# Fitting a minibinder to a UDP-galactopyranose mutase domain protein

A tyrosine on one of the target's strands offered a binder both an aromatic ring to lean on and a hydroxyl to hydrogen-bond with. The target was a UDP-galactopyranose mutase C-terminal domain-containing protein from Clostridiaceae, and the binder was an 80-residue helical minibinder. All structures were modeled, so every effect on binding is a prediction rather than a measurement.

Target sequence: MYFDYVIVGAGVCGITLAERIVTEMKNNVLLIEKKNYIGGKCFDYYDEKGNLKGKYGLHVFYTDLQHVWNYVNCFAQWDTMEQHSSLYKYIGIPIGGYTKMFKNMLNKKVKILLNTNYKETIKDIKYNKLIYTGELDYYFDYKFKPIDYDSYTSFDRYKNYYELTKYEKDVTFLGGLTEYKHFTMDRSIDCTLKLFYKDIFPVDNNCL

Starting binder: MKERYMELYNRYLDDPNGAFDEALAVINQMSYEEIDEVFRSEGFEVDMEAILSDDRLSDEEKKYVFAAFLIILMQMKRRQ

Here is the predicted structure of the unmutated complex.
């Protein structure tokens, strides 16, 4: 089985990157997620009474980045407000929830494996590039001991793992977990779009 | 709190644009812990730590953001 890209983690970054690759490129993408659901912290569902619920709460989306707002509006209609904060110009929640929006982003072209440990599965898969969006200590088999991702106080240990990433061939690290930072949803999308158009599918550098 | 919230919701139905000033008035009477608890009780995650740590925003501007979030909650509840 062959894929141009294997993406580890079906959070906002992984979903955004998968969407960009399949829409803009004629490439095969495998998205691997250890949990039984997509969307990470944004995962939502309808309960038995028909009310929209978030497993981690219903996250409010906010951004001042026009290109991010334009991007997410391609995949959902929104309950939204603008006009009262220039720094948080666009505020909203997608109608029908984030999981519905993420399913629209992924469409039929992305192969998705849930409940899957990528380390075992990837041994049986031929691929060109790996995109990793998870925890760096787990990626490196806890070589320097675990990092604290709740308080984000393990800066020295993180830096040691980060140095190891520089020697990984054909692997790209993406997202707040790999940068050891809390990312808002709009920052996760923004950094993913930037990575895509800078490093994966560069366009227009000579047209500016 | 419940009475203020219900008054705000009824005002939102009558004049959605005017409801922001009333939402801001409600938010201004609350601590950040109280604001977080109101949103949590409604099932919302408002990224309290991220917004409070955003050095680009004054305390007043953070309150504006939470007032806008309250309006989004009302839009969603009206739909449900």
């Amino acid at each position: 089985m062959y894929f141009d890209y294997v993406i580890v983690g079906a959070g906002v970054c992984g979903i955004t990157l998968a969407e960009r690759i399949v829409t803009e490129m004629k490439n095969n993408v495998l998205l691997i997620e250890k949990k039984n659901y997509i969307g990470g912290k944004c995962f939502d569902y309808y309960d038995e009474k028909g009310n929209l619920k978030g497993k981690y709460g219903l996250h409010v989306f906010y951004t001042d980045l026009q290109h991010v707002w334009n991007y997410v509006n391609c995949f959902a209609q929104w309950d939204t407000m603008e006009q009262h904060s220039s720094l948080y110009k666009y505020i909203g929640i997608p109608i029908g929830g984030y999981t519905k929006m993420f399913k629209n982003m992924l469409n039929k072209k992305v192969k998705i494996l849930l409940n899957t440990n990528y380390k075992e599965t990837i041994k049986d898969i031929k691929y060109n590039k790996l995109i990793y969006t998870g925890e760096l200590d787990y990626y490196f088999d806890y070589k320097f001991k675990p990092i604290d991702y709740d308080s984000y106080t393990s800066f020295d240990r993180y830096k040691n793992y980060y140095e190891l990433t520089k020697y990984e061939k054909d692997v790209t690290f993406l997202g707040g977990l790999t940068e050891y930072k809390h990312f808002t949803m709009d920052r996760s999308i923004d950094c993913t779009l930037k990575l895509f158009y800078k490093d994966i599918f560069p366009v227009d550098n000579n047209c500016l | 709190m419940k009475e203020r919230y219900m008054e705000l919701y009824n005002r939102y139905l009558d004049d959605p644009n005017g409801a922001f000033d009333e939402a801001l008035a409600v938010i201004n009477q609350m601590s950040y812990e109280e604001i977080d608890e109101v949103f949590r009780s409604e099932g919302f995650e408002v990224d309290m730590e991220a917004i409070l740590s955003d050095d680009r925003l004054s305390d007043e501007e953070k309150k504006y953001v939470f007032a806008a979030f309250l309006i989004i909650l009302m839009q969603m509840k009206r739909r449900q």

Each candidate was made from the running best, initially the starting binder, and compared with it.

## The binder loop along target residues 57 to 62

Candidate 1 carried D47N, at a binder loop aspartate that lay against target Y62 and hydrogen-bonded to it. When D47N was introduced, the predicted complex was about as tight as before, and the mutation was not kept. The asparagine only grazed Y62, suggesting that this contact contributed little in the starting pose.

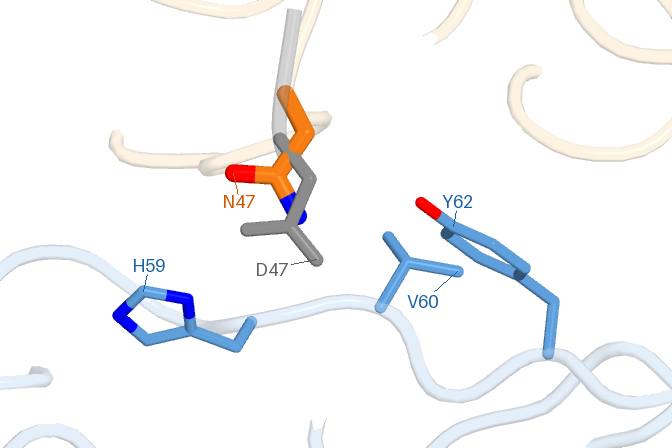
D47N beside target H59, V60 and Y62, with the old side chain gray, the new one orange and target residues blue. Dashes in these pictures mark polar contacts in a single prediction; only those that persist from model to model count as bonds in the text.

Candidate 2 carried E45Q in the same loop. The glutamate had touched target G57 and H59 and paired its backbone with target L58 and V60. The E45Q form was predicted to grip about as tightly and was set aside. The backbone bond to V60 disappeared, as did binder D47's hold on target Y62, apparently at little cost.

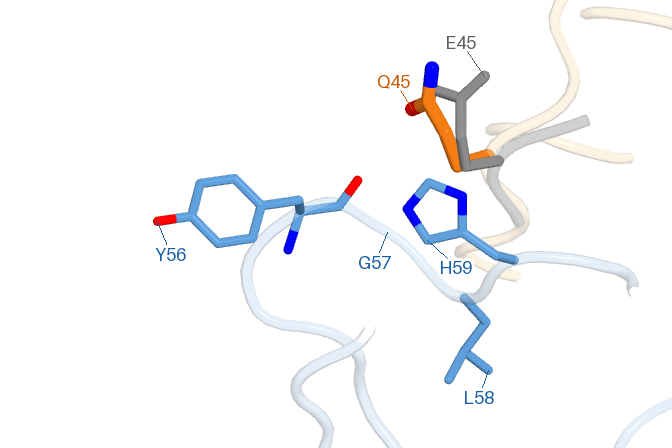
E45Q with target Y56, G57, L58 and H59.

Candidate 3 combined E45Q with Q75G. Binder Q75, on helix 5, had rested on target D79 and hydrogen-bonded to the backbone of target T80. The predicted effect was neither stronger nor weaker binding, and both mutations were dropped. Q45 retained the backbone pairing but left target H59, while G75 had no stable contact. Binder R56 gained a salt bridge to target D64, and binder M76 reached target L52 and I93, perhaps offsetting the losses.

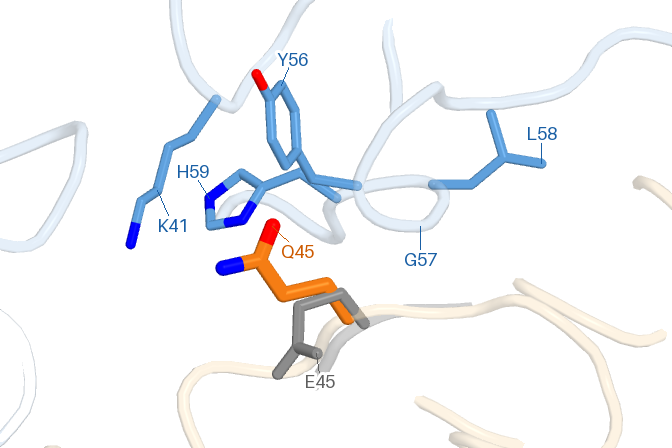
E45Q with target K41, Y56, G57, L58 and H59.

Candidate 4 carried F44L, at a loop phenylalanine that sat against target L58, V60 and I93. In its presence, modeled binding appeared unaffected, so the running best stood. The smaller leucine still met L58 and V60 but not I93, suggesting that an aromatic ring was dispensable here.

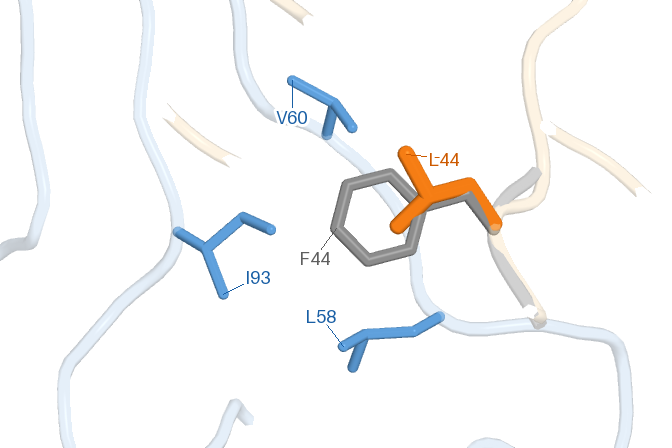
F44L with target L58, V60 and I93.

Candidate 5 changed both of these loop positions, with F44Y at the hydrophobic contact and E45A at the backbone pairing. Together they made the binder bind no differently in the prediction, and neither was kept. Both positions lost target V60 but held target L58, while binder D47 switched from target Y62 to H182. Backbone hydrogen bonds need no long side chain, which may explain why alanine was tolerated.

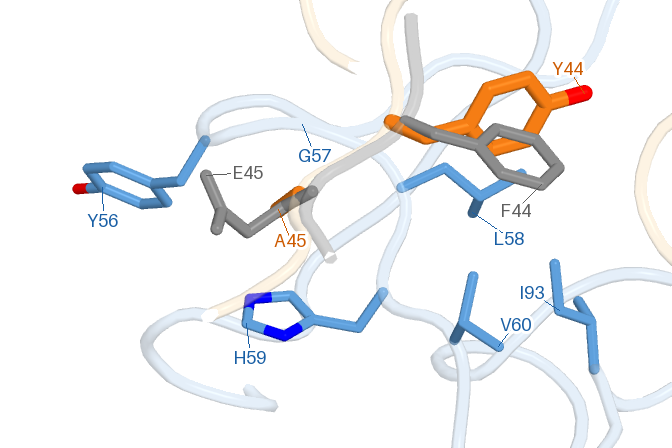
F44Y and E45A with target Y56 through V60 and I93.

## Acidic loop residues facing target Y88 and H59

Candidate 6 carried D54Y, replacing a binder loop aspartate that hydrogen-bonded to target Y88. With D54Y introduced, the computed complex was weaker, and the aspartate stayed. The tyrosine hardly reached Y88, binder I51 also lost that ring, and binder E45 lost its backbone bond to target V60. A bulky aromatic probably fitted poorly where a short polar group had been.

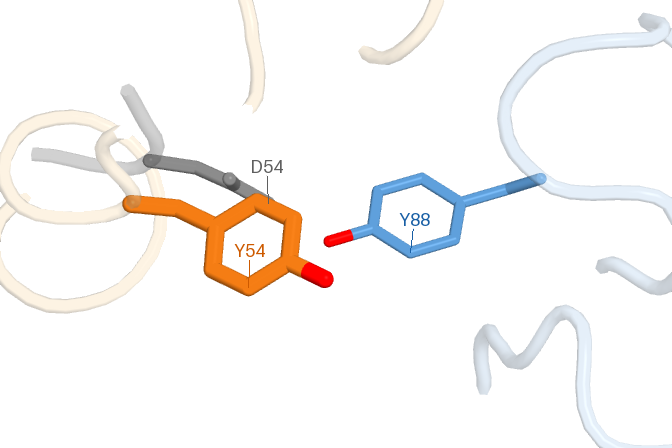
D54Y with target Y88.

Candidate 7 carried E45R, reversing the charge beside target G57 and H59. The E45R form was predicted to grip far less tightly and was discarded. It could not be placed reliably on the target, so no contacts could explain the result. Since glutamine and alanine had been tolerated, arginine's positive charge or length was a likelier cause than loss of the acid.

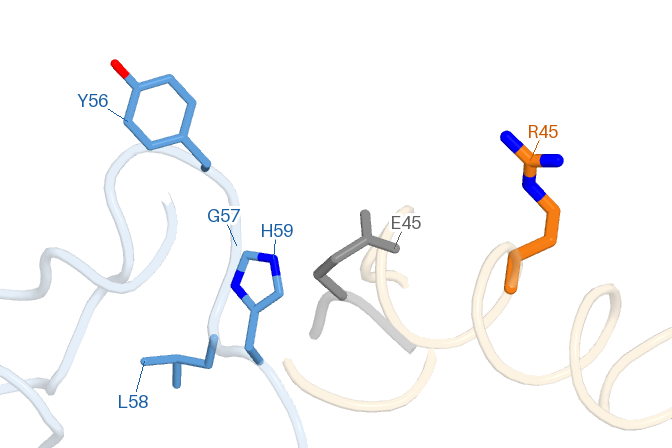
E45R laid onto the earlier design's pose, with target Y56, G57, L58 and H59.

## Binder helices 5 and 1

Candidate 8 carried F69W on helix 5, where the phenylalanine had contacted target V60, Y62 and I91. The predicted effect was stronger binding, and this became the running best. The tryptophan lay on target V60 and I93, and the binder shifted. Binder D47 took over G43's backbone pairing with target L58, binder F44 left target V60 and I93, and binder N17 hydrogen-bonded to target H84. The larger ring seemed to favor a different seating of the whole interface.

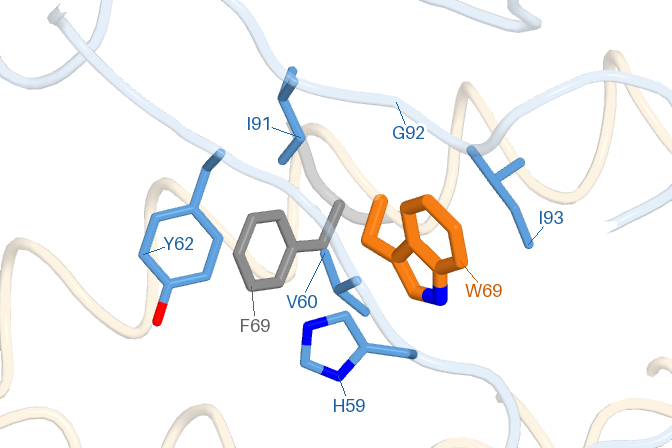
F69W with target H59, V60, Y62, I91, G92 and I93.

Candidate 9 carried Y12F on helix 1. In the new pose, the tyrosine leaned on target M81 and hydrogen-bonded to the backbone of target E82. With Y12F present, predicted binding appeared diminished, and the tyrosine was retained. Phenylalanine made no lasting contact, and binder N17 lost its bond to target H84. The missing hydroxyl had probably helped hold this edge of the binder against the target.

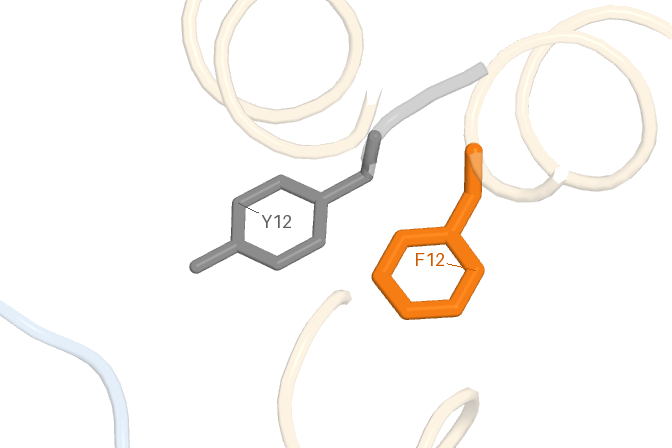
Y12F with the old binder laid onto the new pose and no target residue near enough to draw.

Candidate 10 carried V65I, at a helix 5 valine touching target Y62 and Y88. The mutation left the binder binding about equally well in the model and was not adopted. The longer isoleucine also reached target I91, but gains and losses may have canceled: binder I72 picked up target I93, for example, while binder W69 let it go.

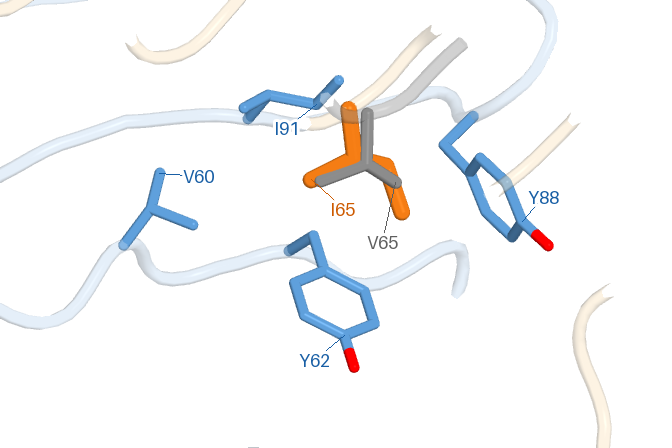
V65I with target V60, Y62, Y88 and I91.

Candidate 11 paired V65I with Y9M, at a helix 1 tyrosine with no persistent target contact. When both were introduced, the predicted complex was tighter, and both entered the running best. M9 made no stable contact either, and I65 touched target Y62 and Y88 as valine had. Binder I51 gained target Y62, and binder I72 and L73 gained target I93. Because V65I alone had been neutral, Y9M may have helped indirectly through helix packing, though it was never tried by itself.

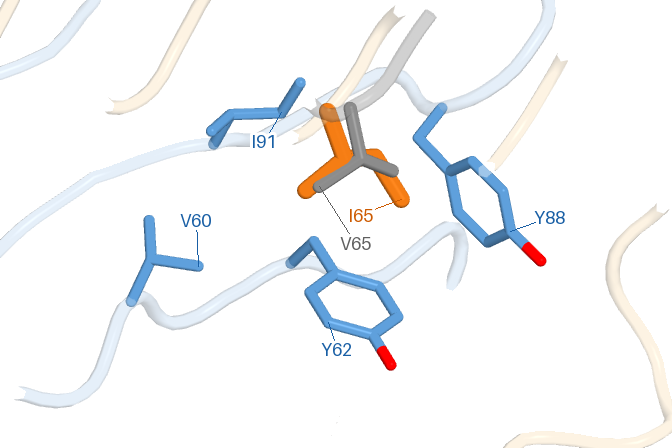
V65I in the paired candidate, with target V60, Y62, Y88 and I91.

## Binder loops near target L58 and D186

Candidate 12 carried V46L, at a loop valine that only brushed target G57 and L58. The V46L form was expected to grip far less tightly and was rejected. Leucine scarcely met target V60, and the pose shifted. Backbone pairing with target L58 reverted from binder D47 to G43, and D47 lost its hydrogen bond to target H59. The beta-branched valine had probably supported the loop shape that positioned D47.

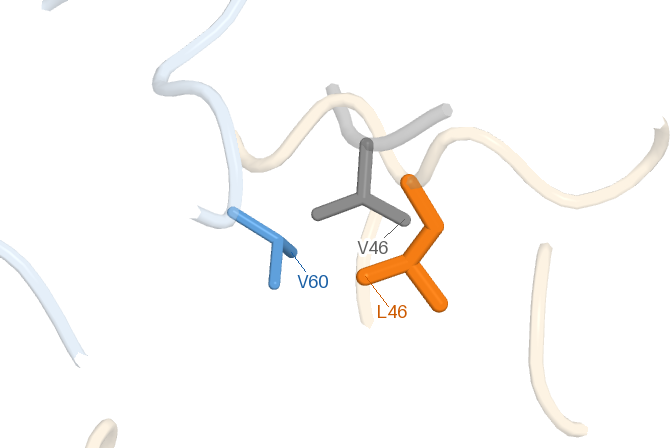
V46L near target V60, with the old binder laid onto the new pose.

Candidate 13 carried R56Q. This loop arginine had hydrogen-bonded to target T184 and formed a salt bridge with target D186. The predicted effect was neither stronger nor weaker binding, and arginine stayed. Glutamine held neither partner, which suggested that these polar contacts gained little over contact with water.

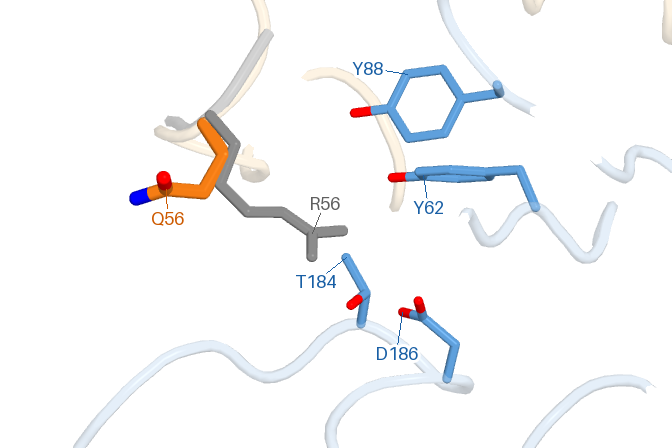
R56Q with target Y62, Y88, T184 and D186.

## Helix 5 against target I93 and D79

Candidate 14 carried L73V, at a helix 5 leucine resting on target I93. In its presence, modeled binding appeared greatly diminished, so leucine remained. Valine had no steady hold on the target, and binder E61 lost target L87. Valine is shorter and less suited to helices, and both properties may have contributed.

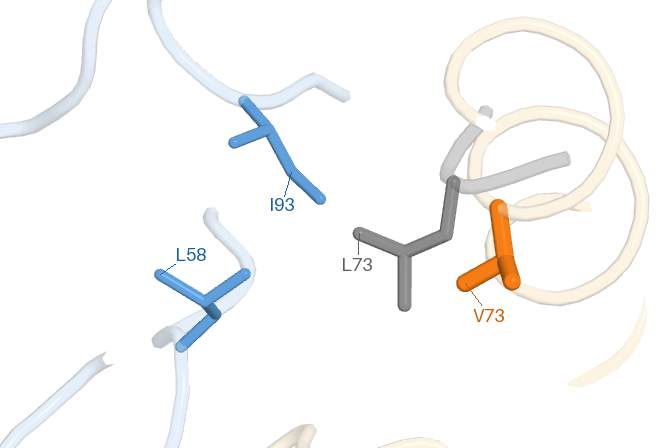
L73V with target L58 and I93.

Candidate 15 carried M76Q, a turn farther along the helix, where methionine had only skimmed target L52 and D79. M76Q was predicted to make the binder bind better, and it joined the running best. Glutamine settled against D79 and hydrogen-bonded to it. An amide can donate a hydrogen bond to a carboxylate and methionine cannot, which plausibly explained the gain.

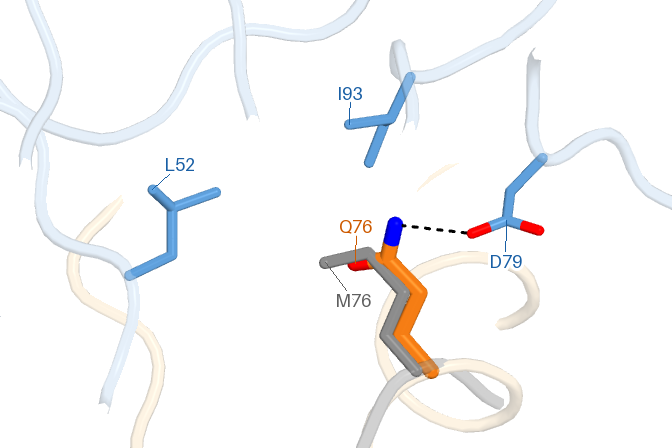
M76Q with target L52, D79 and I93.

## Around target H59 and H84

Candidate 16 carried D47E. The binder aspartate now lay against target G57 and H59, paired its backbone with target L58 and hydrogen-bonded to H59. When D47E was introduced, the predicted complex was weaker, and the mutation was dropped. Glutamate kept everything except the hydrogen bond to H59, so its extra methylene probably misplaced the carboxylate. The neutral D47N result had come from the starting pose, which lacked this bond.

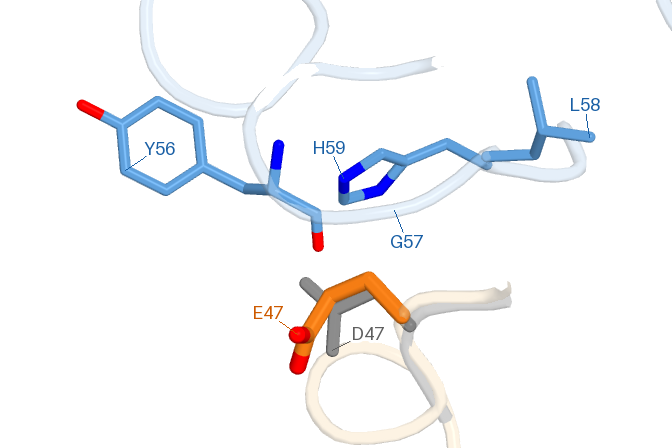
D47E with target Y56, G57, L58 and H59.

Candidate 17 combined P16E, at a loop proline without stable target contact, and L24E, at a helix 2 leucine that grazed target H84. This form was predicted to grip about as tightly, and the running best was unchanged. Neither glutamate engaged the target, consistent with both lying outside the main interface.

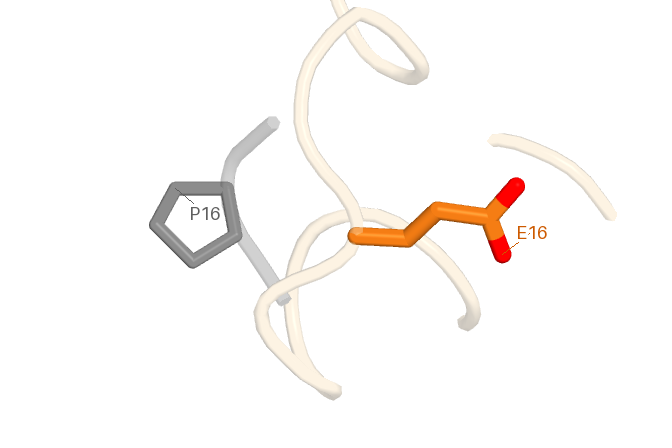
P16E with the old binder laid onto the new pose and no target residue near enough to draw.

## The whole interface

The overall best was candidate 15, which carried Y9M, V65I, F69W and M76Q. It was predicted to bind far better than the starting binder, and its interface was modeled with confidence.

Final binder: MKERYMELMNRYLDDPNGAFDEALAVINQMSYEEIDEVFRSEGFEVDMEAILSDDRLSDEEKKYIFAAWLIILMQQKRRQ

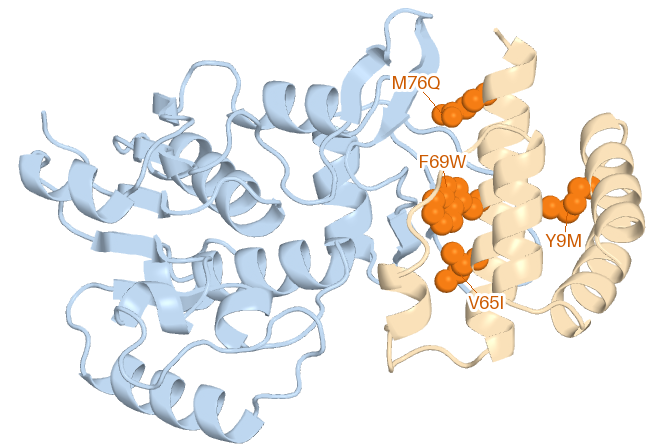
The final complex, with the target pale blue, the binder pale orange and side chains that differ from the start as orange spheres.

The predictions favored a hydrophobic face on binder helix 5: tryptophan at 69 over target L58, H59 and V60, leucine at 73 on target I93, and valine or isoleucine at 65 against target Y62 and Y88. Binder I72, never varied, spanned target M81, I91 and I93. Where the helix met target D79, they favored a hydrogen-bond donor, glutamine at 76, beside the salt bridge from binder R79.

In the binder's loops, they favored backbone pairing with target L58, valine at 46, aspartate at 47 for target H59, and a short polar residue at 54, whose aspartate finally bonded to target Y62. On helix 1, they favored tyrosine at 12 beside target M81, and methionine at 9 at least in the company of I65. Binder positions 16, 24, 44 and 56 tolerated the mutations tried.

The predictions argued most strongly against arginine at 45, leucine at 46 and valine at 73, and also against placing tyrosine at 54, lengthening the acid at 47 or removing the hydroxyl at 12.